Side-chain replacements in an antibody Fv against a Cellvibrio acyl carrier protein

The site on this acyl carrier protein poses a mixed chemical problem. Its helices present aliphatic and aromatic side chains close to arginine, lysine and acidic residues, so an antibody has to cover a greasy surface while accommodating charges of both signs.

Target sequence: MIHTRDSLLTRIADILQEQFDVEPGSITLDSRLREDLDIDSIDAVNLMIELKSITAKQITLENFHQVKTIGDLIDAILAFLSQENAQGQAAH

Starting Fv: VH: QVQLQQSGAELMKPGASVKISCKATGYAFTKLDMAWVKQRPGHGLEWIGEIDPQYGNTNYNEKFKGKATFTADTSSNTAYMQLSSLTSEDSAVYYCARLIHLFLIFDYWGQGTTLTVSS VL: DIQMTQTTSSLSASLGDRVTISCRASQDISNLLNWYQQKPDGTVKLLIYYTSNLQSGVPSRFSGSGSGTDYSLTISNLEQEDIATYFCQQGGSYPITFGGGTKLEIK

Structure prediction before any mutation:
Amino acid sequence: MIHTRDSLLTRIADILQEQFDVEPGSITLDSRLREDLDIDSIDAVNLMIELKSITAKQITLENFHQVKTIGDLIDAILAFLSQENAQGQAAH
Amino acid sequence: QVQLQQSGAELMKPGASVKISCKATGYAFTKLDMAWVKQRPGHGLEWIGEIDPQYGNTNYNEKFKGKATFTADTSSNTAYMQLSSLTSEDSAVYYCARLIHLFLIFDYWGQGTTLTVSS
Amino acid sequence: DIQMTQTTSSLSASLGDRVTISCRASQDISNLLNWYQQKPDGTVKLLIYYTSNLQSGVPSRFSGSGSGTDYSLTISNLEQEDIATYFCQQGGSYPITFGGGTKLEIK
């Protein structure tokens, strides 16, 4: 699976429109999950799990403590996947 | 290491205002929200609200709108809570706590500030 | 608003015991449940976040479990320093709400 800022933004936008009724024009990298999009913590966790980029058990403070915008969420996911690649390569 | 140092105990009369401070060290002050929590005997812990020190936007518990006002000074890494029109119901211990906004976790707490309001 | 209930307000146990403290949410909070320890001097610390993750520096004798509306904190091999009041808190939605607390005493 290819993980880029654009591919994650597209997938996040699809989920937000289909499952959370978010207006497409309001979905940008600068959109704030809570204040702009009305996405609460439960929604954010479900969104991350729906992306299949992270499991519920992998959600930790180290990886996601500074996330407020869609751009922040994407960057945190990409950083987590890069970290997992380095560790997983030693195990595989 | 993260440390939140609060101002000292306050003894106030009804109708006055008070400002409680919370100085943050050990992390980038503007990167995380600062929240405030009230503790009274018989009422447990109550979330008052939080401020984003970077942008100054606030979120208040509806119960405390008009009672509490948050500010932050990024030059001194200090958050403030002002309580106005004090009554005996405002007598409590008040904590500042660092808020992990995505999951609503209070990961580090100040030592608490005791406020006593008496006539 | 999501109500958080800790039905046991105080609990006595002996050193070395296993203690379980319960917390119930008024609706499903999808494991967004945190636990805090308040020492007798008023000091508050995060113990567990997201149901079962230990905060840095917390002893491994603390553990958390649960799902949906029912959650618990377990302290194995109880020590004198564990005398405190324990609060649960939901992180699922605003307003942020806490349980009423469970005061743990050593017999």

All structures and binding outcomes here are computed, not measured. Antibody residues carry H: (heavy chain) or L: (light chain) and are numbered sequentially along each chain; unprefixed residues belong to the target. The parent sequence is the best design at the time each variant is made.

1. Entry for the H:p.Ile105Glu variant. Predicted verdict: a severely impaired binder. In the parent, this CDR-H3 isoleucine rests against Leu61, whereas the variant has no reliable pose. A carboxylate probably pays a desolvation cost that a leucine neighbour cannot repay. The parent stands.

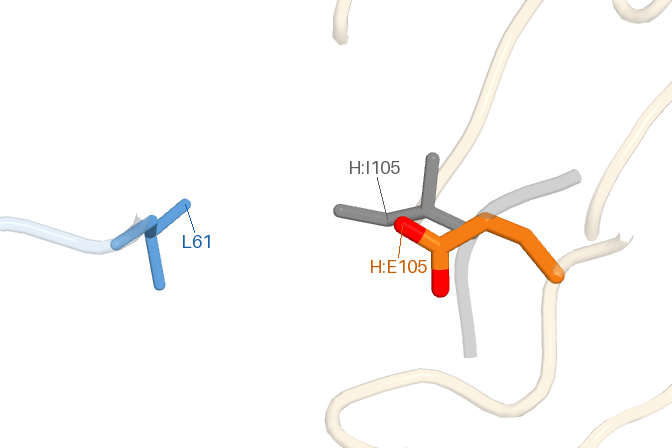
H:p.Ile105Glu beside Leu61, with the old side chain gray, the new one orange and target residues blue. Dashes in these pictures mark polar contacts in a single prediction; the text counts only contacts that most of the models share.

2. Our model suggests that L:p.Leu32Ile greatly hinders recognition of the target. The CDR-L1 leucine lies against Ser41 and Ile42; with isoleucine, the complex cannot be placed with confidence. The two are isomers, so branching nearer the backbone is the likely problem. Leucine stays.

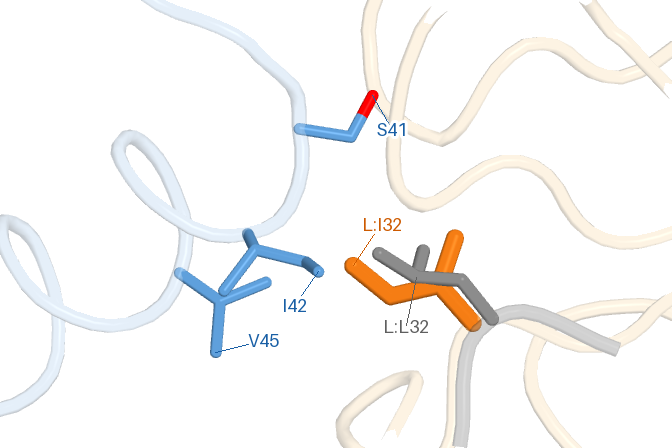
L:p.Leu32Ile with Ser41, Ile42 and Val45.

3. Judged against the parent sequence, H:p.Asp33Leu confers improved predicted binding. The CDR-H1 aspartate forms a salt bridge with Lys68, which leucine only grazes. However, Lys68 gains hydrogen bonds to the H:Thr30 backbone and to H:Gln54, and H:Tyr55 settles against Arg32. With H:Asp52 already pairing with the lysine, a second carboxylate may be worth less than this new arrangement. The variant becomes the parent.

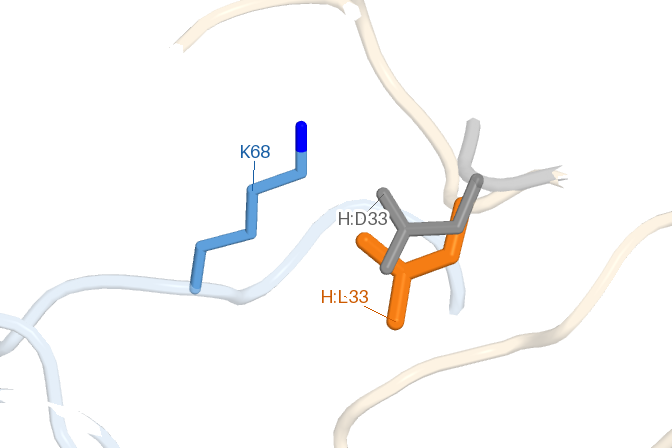
H:p.Asp33Leu with Lys68.

4. Entry for H:p.Tyr55Gln. Predicted verdict: a much weaker binder. This CDR-H2 position trades ring packing on Arg32 for a hydrogen bond to it. Both new hydrogen bonds to Lys68 vanish, and relief of the like-charge approach between H:Asp52 and Glu35 does not compensate. The ring may help hold the surrounding loops in register, and it is retained.

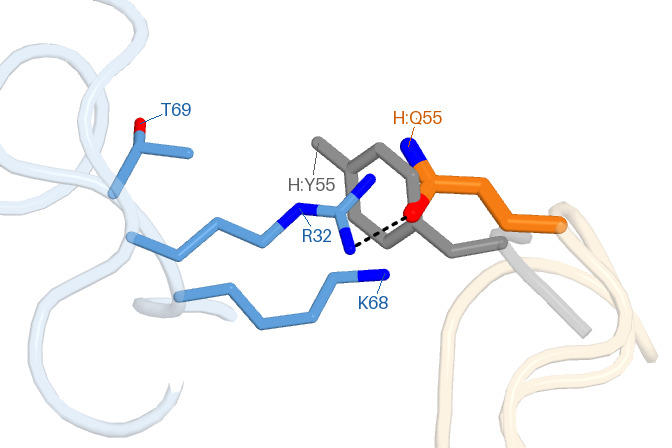
H:p.Tyr55Gln with Arg32, Lys68 and Thr69.

5. Our model suggests that L:p.Gly92Asp strongly hinders recognition. The CDR-L3 glycine skims Asp40, Ser41 and Ile42, and the variant yields no trustworthy pose. A negative charge between an aspartate and an isoleucine plausibly suffers both repulsion and poor solvation. The parent is unchanged.

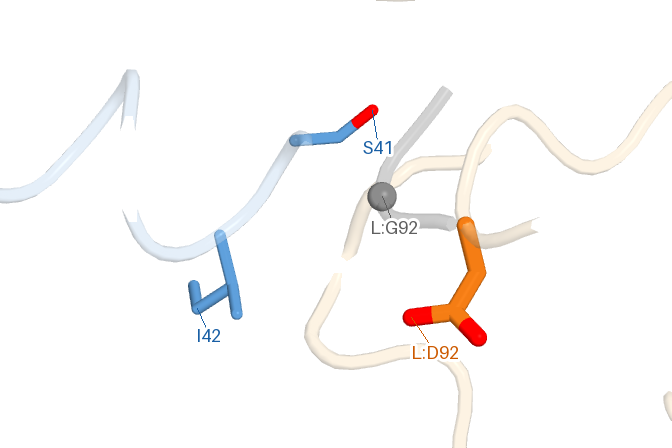
L:p.Gly92Asp with Ser41 and Ile42.

6. Against the parent sequence, L:p.Gly92Phe confers sharply diminished predicted binding. The ring packs on Ile42, which glycine only brushes, and H:Phe103 and L:Tyr50 gain nonpolar contacts. Yet CDR-H1 loses packing on His65 and Gln66, and H:Asn57 loses its hydrogen bond to Glu35. Bulk here may lever the target away from those heavy-chain contacts. The replacement is dropped.

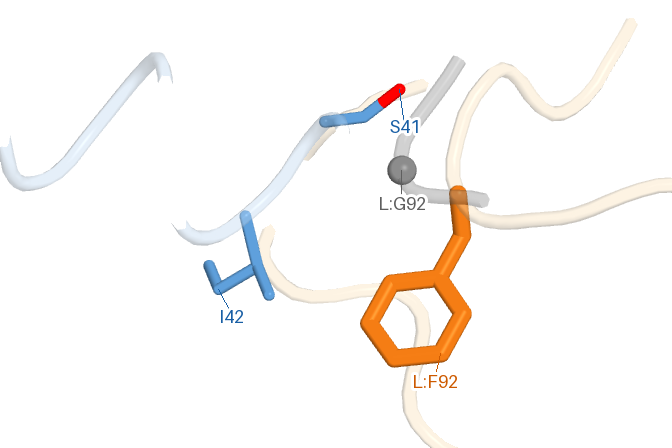
L:p.Gly92Phe with Ser41 and Ile42.

7. Entry for H:p.Leu104Phe. Predicted verdict: a badly impaired binder. The CDR-H3 leucine lies along Arg34, while phenylalanine leaves the binding mode uncertain. Aromatic rings often pair well with arginine, but this position may lack room for one. Leucine is kept.

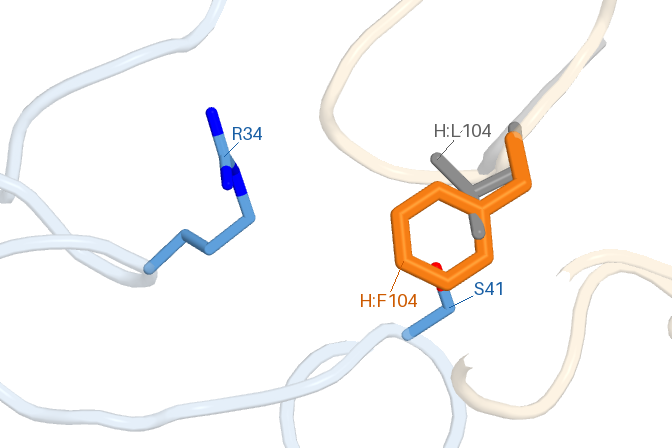
H:p.Leu104Phe with Arg34 and Ser41.

8. Our model suggests that L:p.Gly92Tyr hinders recognition. Despite its size, tyrosine makes only glancing contact with Ile42. CDR-H3 gains packing on Leu33 and Ala44, loses it on Ile59, and passes its Leu61 contact from H:Ile100 to H:Phe103; the H:Asn57 bond to Glu35 also goes. Again a ring seems too bulky, though the contacts do not explain why this one costs less than phenylalanine. The parent stands.

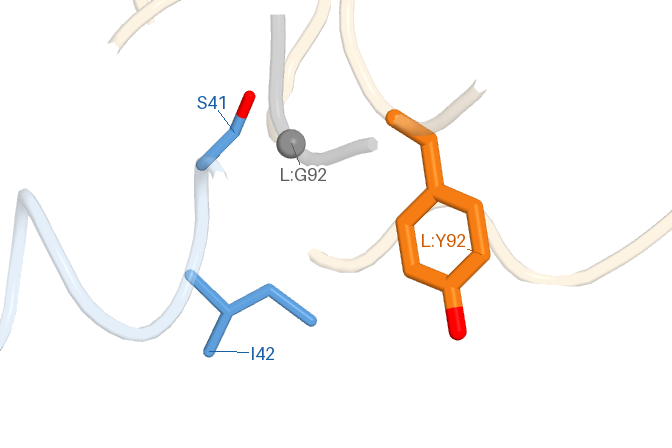
L:p.Gly92Tyr with Ser41 and Ile42.

9. Compared with the parent sequence, H:p.Leu102Gly confers far poorer predicted binding. This CDR-H3 leucine packs on Ala44 and Val67 while its backbone hydrogen-bonds to Arg34 and Ser41. No dependable pose emerges with glycine, which probably both empties a hydrophobic pocket and loosens the backbone that makes those bonds. Leucine remains.

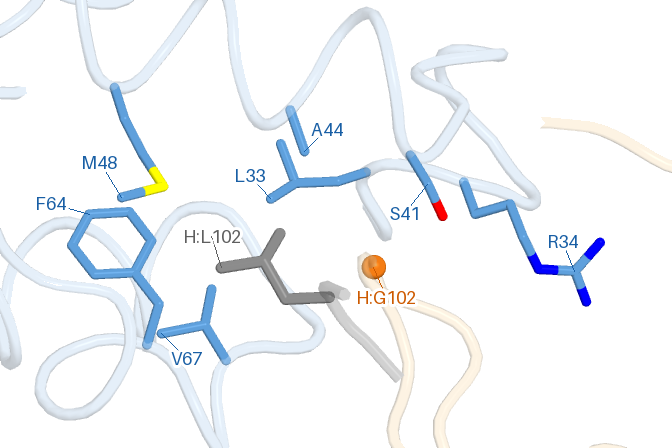
H:p.Leu102Gly with Leu33, Arg34, Ser41, Ala44, Met48, Phe64 and Val67.

10. Entry for L:p.Tyr50Glu. Predicted verdict: a greatly weakened binder. The CDR-L2 tyrosine contacts Val45 in the starting design and Ala56 in the current parent, both nonpolar partners. Glutamate gives no convincing complex, presumably because it substitutes charge for a broad packing surface. It is not adopted.

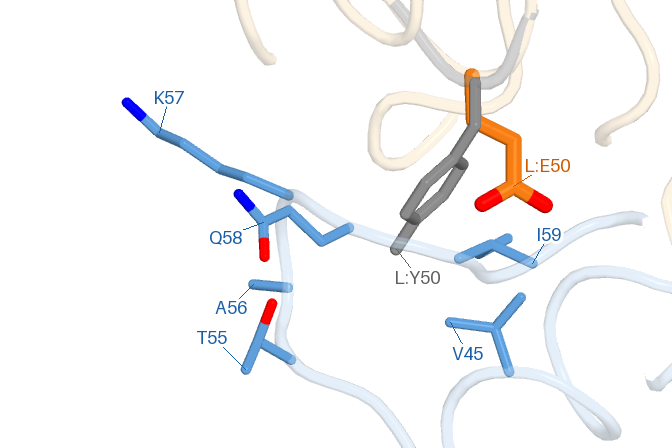
L:p.Tyr50Glu laid onto the parent's pose, with Val45 and the stretch from Thr55 to Ile59.

11. Our model suggests that H:p.Leu32Phe enhances recognition. Both residues pack on His65 and Gln66 from CDR-H1, but a flat ring may cover them better. L:Tyr49 gains a hydrogen bond to Glu62, and H:Leu102 reaches Leu33. The Leu61 contact passes from H:Ile100 to H:Phe103, while the Ile59 contact and the H:Asn57 bond to Glu35 are lost. Most of these shifts also occur in variant 8, so alone they cannot explain the gain. This is the new parent.

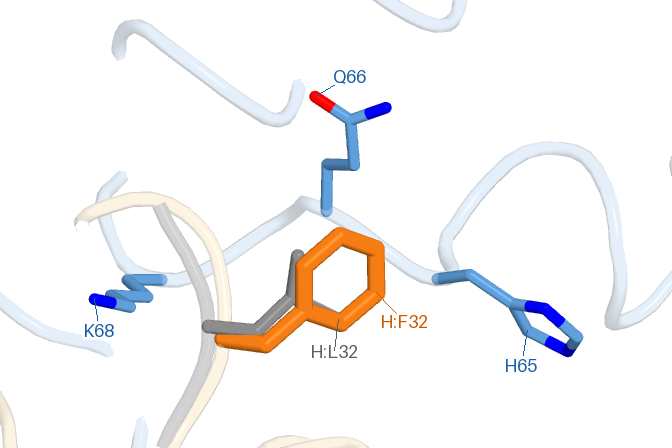
H:p.Leu32Phe with His65, Gln66 and Lys68.

12. Judged against the updated parent sequence, L:p.Leu32Ile confers greatly diminished predicted binding. Leucine still packs on Ser41 and Ile42, and isoleucine again leaves the pose unresolved. The same result in two backgrounds strengthens the inference that shape matters here. Leucine stays.

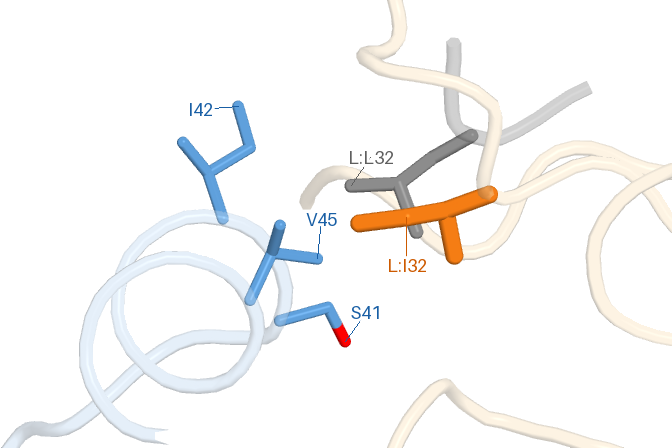
L:p.Leu32Ile in the updated parent, with Ser41, Ile42 and Val45.

13. Entry for L:p.Gly91Lys. Predicted verdict: a heavily impaired binder. The backbone hydrogen bond from this CDR-L3 position to Ser41 survives, but the lysine side chain finds no target partner and L:Tyr49 loses its bond to Glu62. These contacts hardly account for so large a drop; crowding within the Fv is one possibility. Glycine is retained.

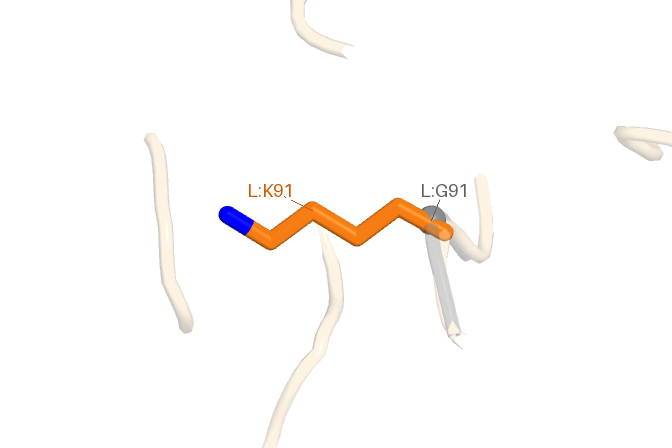
L:p.Gly91Lys, with no target residue near enough to be drawn.

14. Our model suggests that L:p.Tyr94Trp hinders recognition. The larger CDR-L3 ring keeps Arg34 and adds Asp40, but the pose moves. H:Asn57, H:Asn59 and H:Ile100 gain contacts, while H:His101 loses hydrogen bonds to Arg34 and Glu35, and H:Leu102 leaves Leu33. Peripheral gains apparently fail to offset this disturbance of CDR-H3. The parent is kept.

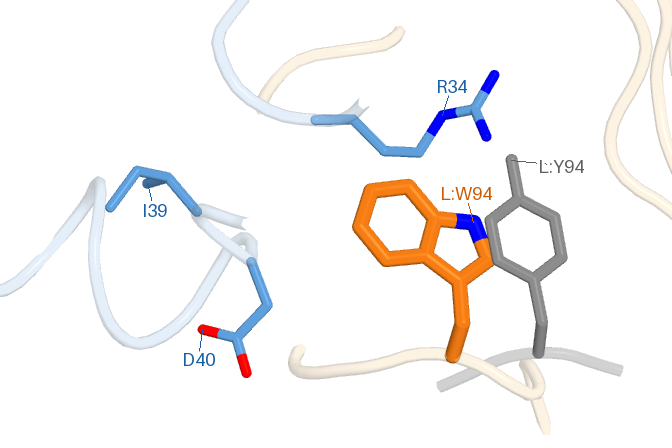
L:p.Tyr94Trp with Arg34, Ile39 and Asp40.

15. Relative to the parent sequence, L:p.Gly92Ala confers improved predicted binding. A methyl group turns glycine's faint contact with Ile42 into packing, with no other contact changes noted. It seems to fill a small gap without the charge of aspartate or the bulk of the two rings. The replacement is carried forward.

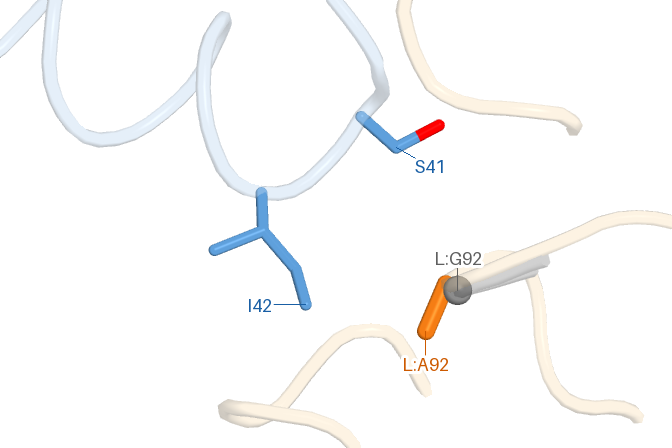
L:p.Gly92Ala with Ser41 and Ile42.

The best design overall is H:p.Leu32Phe + H:p.Asp33Leu + L:p.Gly92Ala. Its modelled interface is confident, and it is predicted to bind far better than the starting Fv.

Final Fv: VH: QVQLQQSGAELMKPGASVKISCKATGYAFTKFLMAWVKQRPGHGLEWIGEIDPQYGNTNYNEKFKGKATFTADTSSNTAYMQLSSLTSEDSAVYYCARLIHLFLIFDYWGQGTTLTVSS VL: DIQMTQTTSSLSASLGDRVTISCRASQDISNLLNWYQQKPDGTVKLLIYYTSNLQSGVPSRFSGSGSGTDYSLTISNLEQEDIATYFCQQGASYPITFGGGTKLEIK

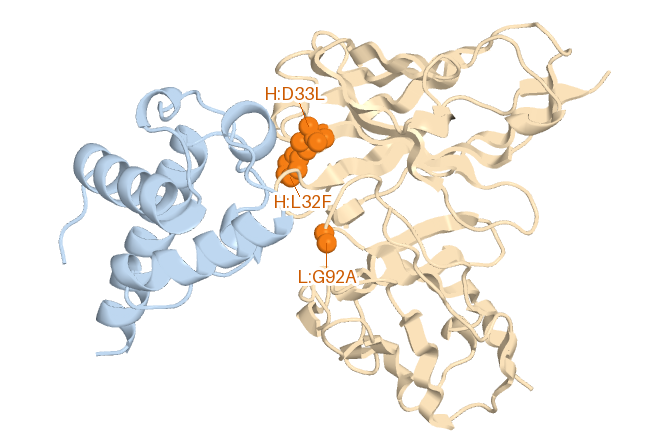
The final complex, with the target pale blue, the binder pale orange and side chains that differ from the start as orange spheres.

For this target, the predictions favor a largely hydrophobic CDR-H3. H:Leu102 packs on Leu33, Ala44 and Val67, H:Phe103 covers Val45, Leu61 and Phe64, and H:Leu104 lies on Arg34. Backbone hydrogen bonds to Arg34 and Ser41 accompany this packing. Around that core, the models favor aromatic rings at H:32 against His65 and Gln66, at H:55 against Arg32, and at L:50 against nonpolar surface. Lys68 appears best served by one salt bridge, from H:Asp52, plus neutral hydrogen bonds, with leucine at H:33. Near Ser41 and Ile42, the preference is for a close fit: leucine at L:32, glycine at L:91 and alanine at L:92.

The same predictions argue against acids at H:105, L:50 and L:92, lysine at L:91, isoleucine at L:32 and removal of the H:102 side chain. They also disfavor larger aromatic side chains at H:104, L:92 and L:94, where any added local contact may cost more elsewhere in the interface.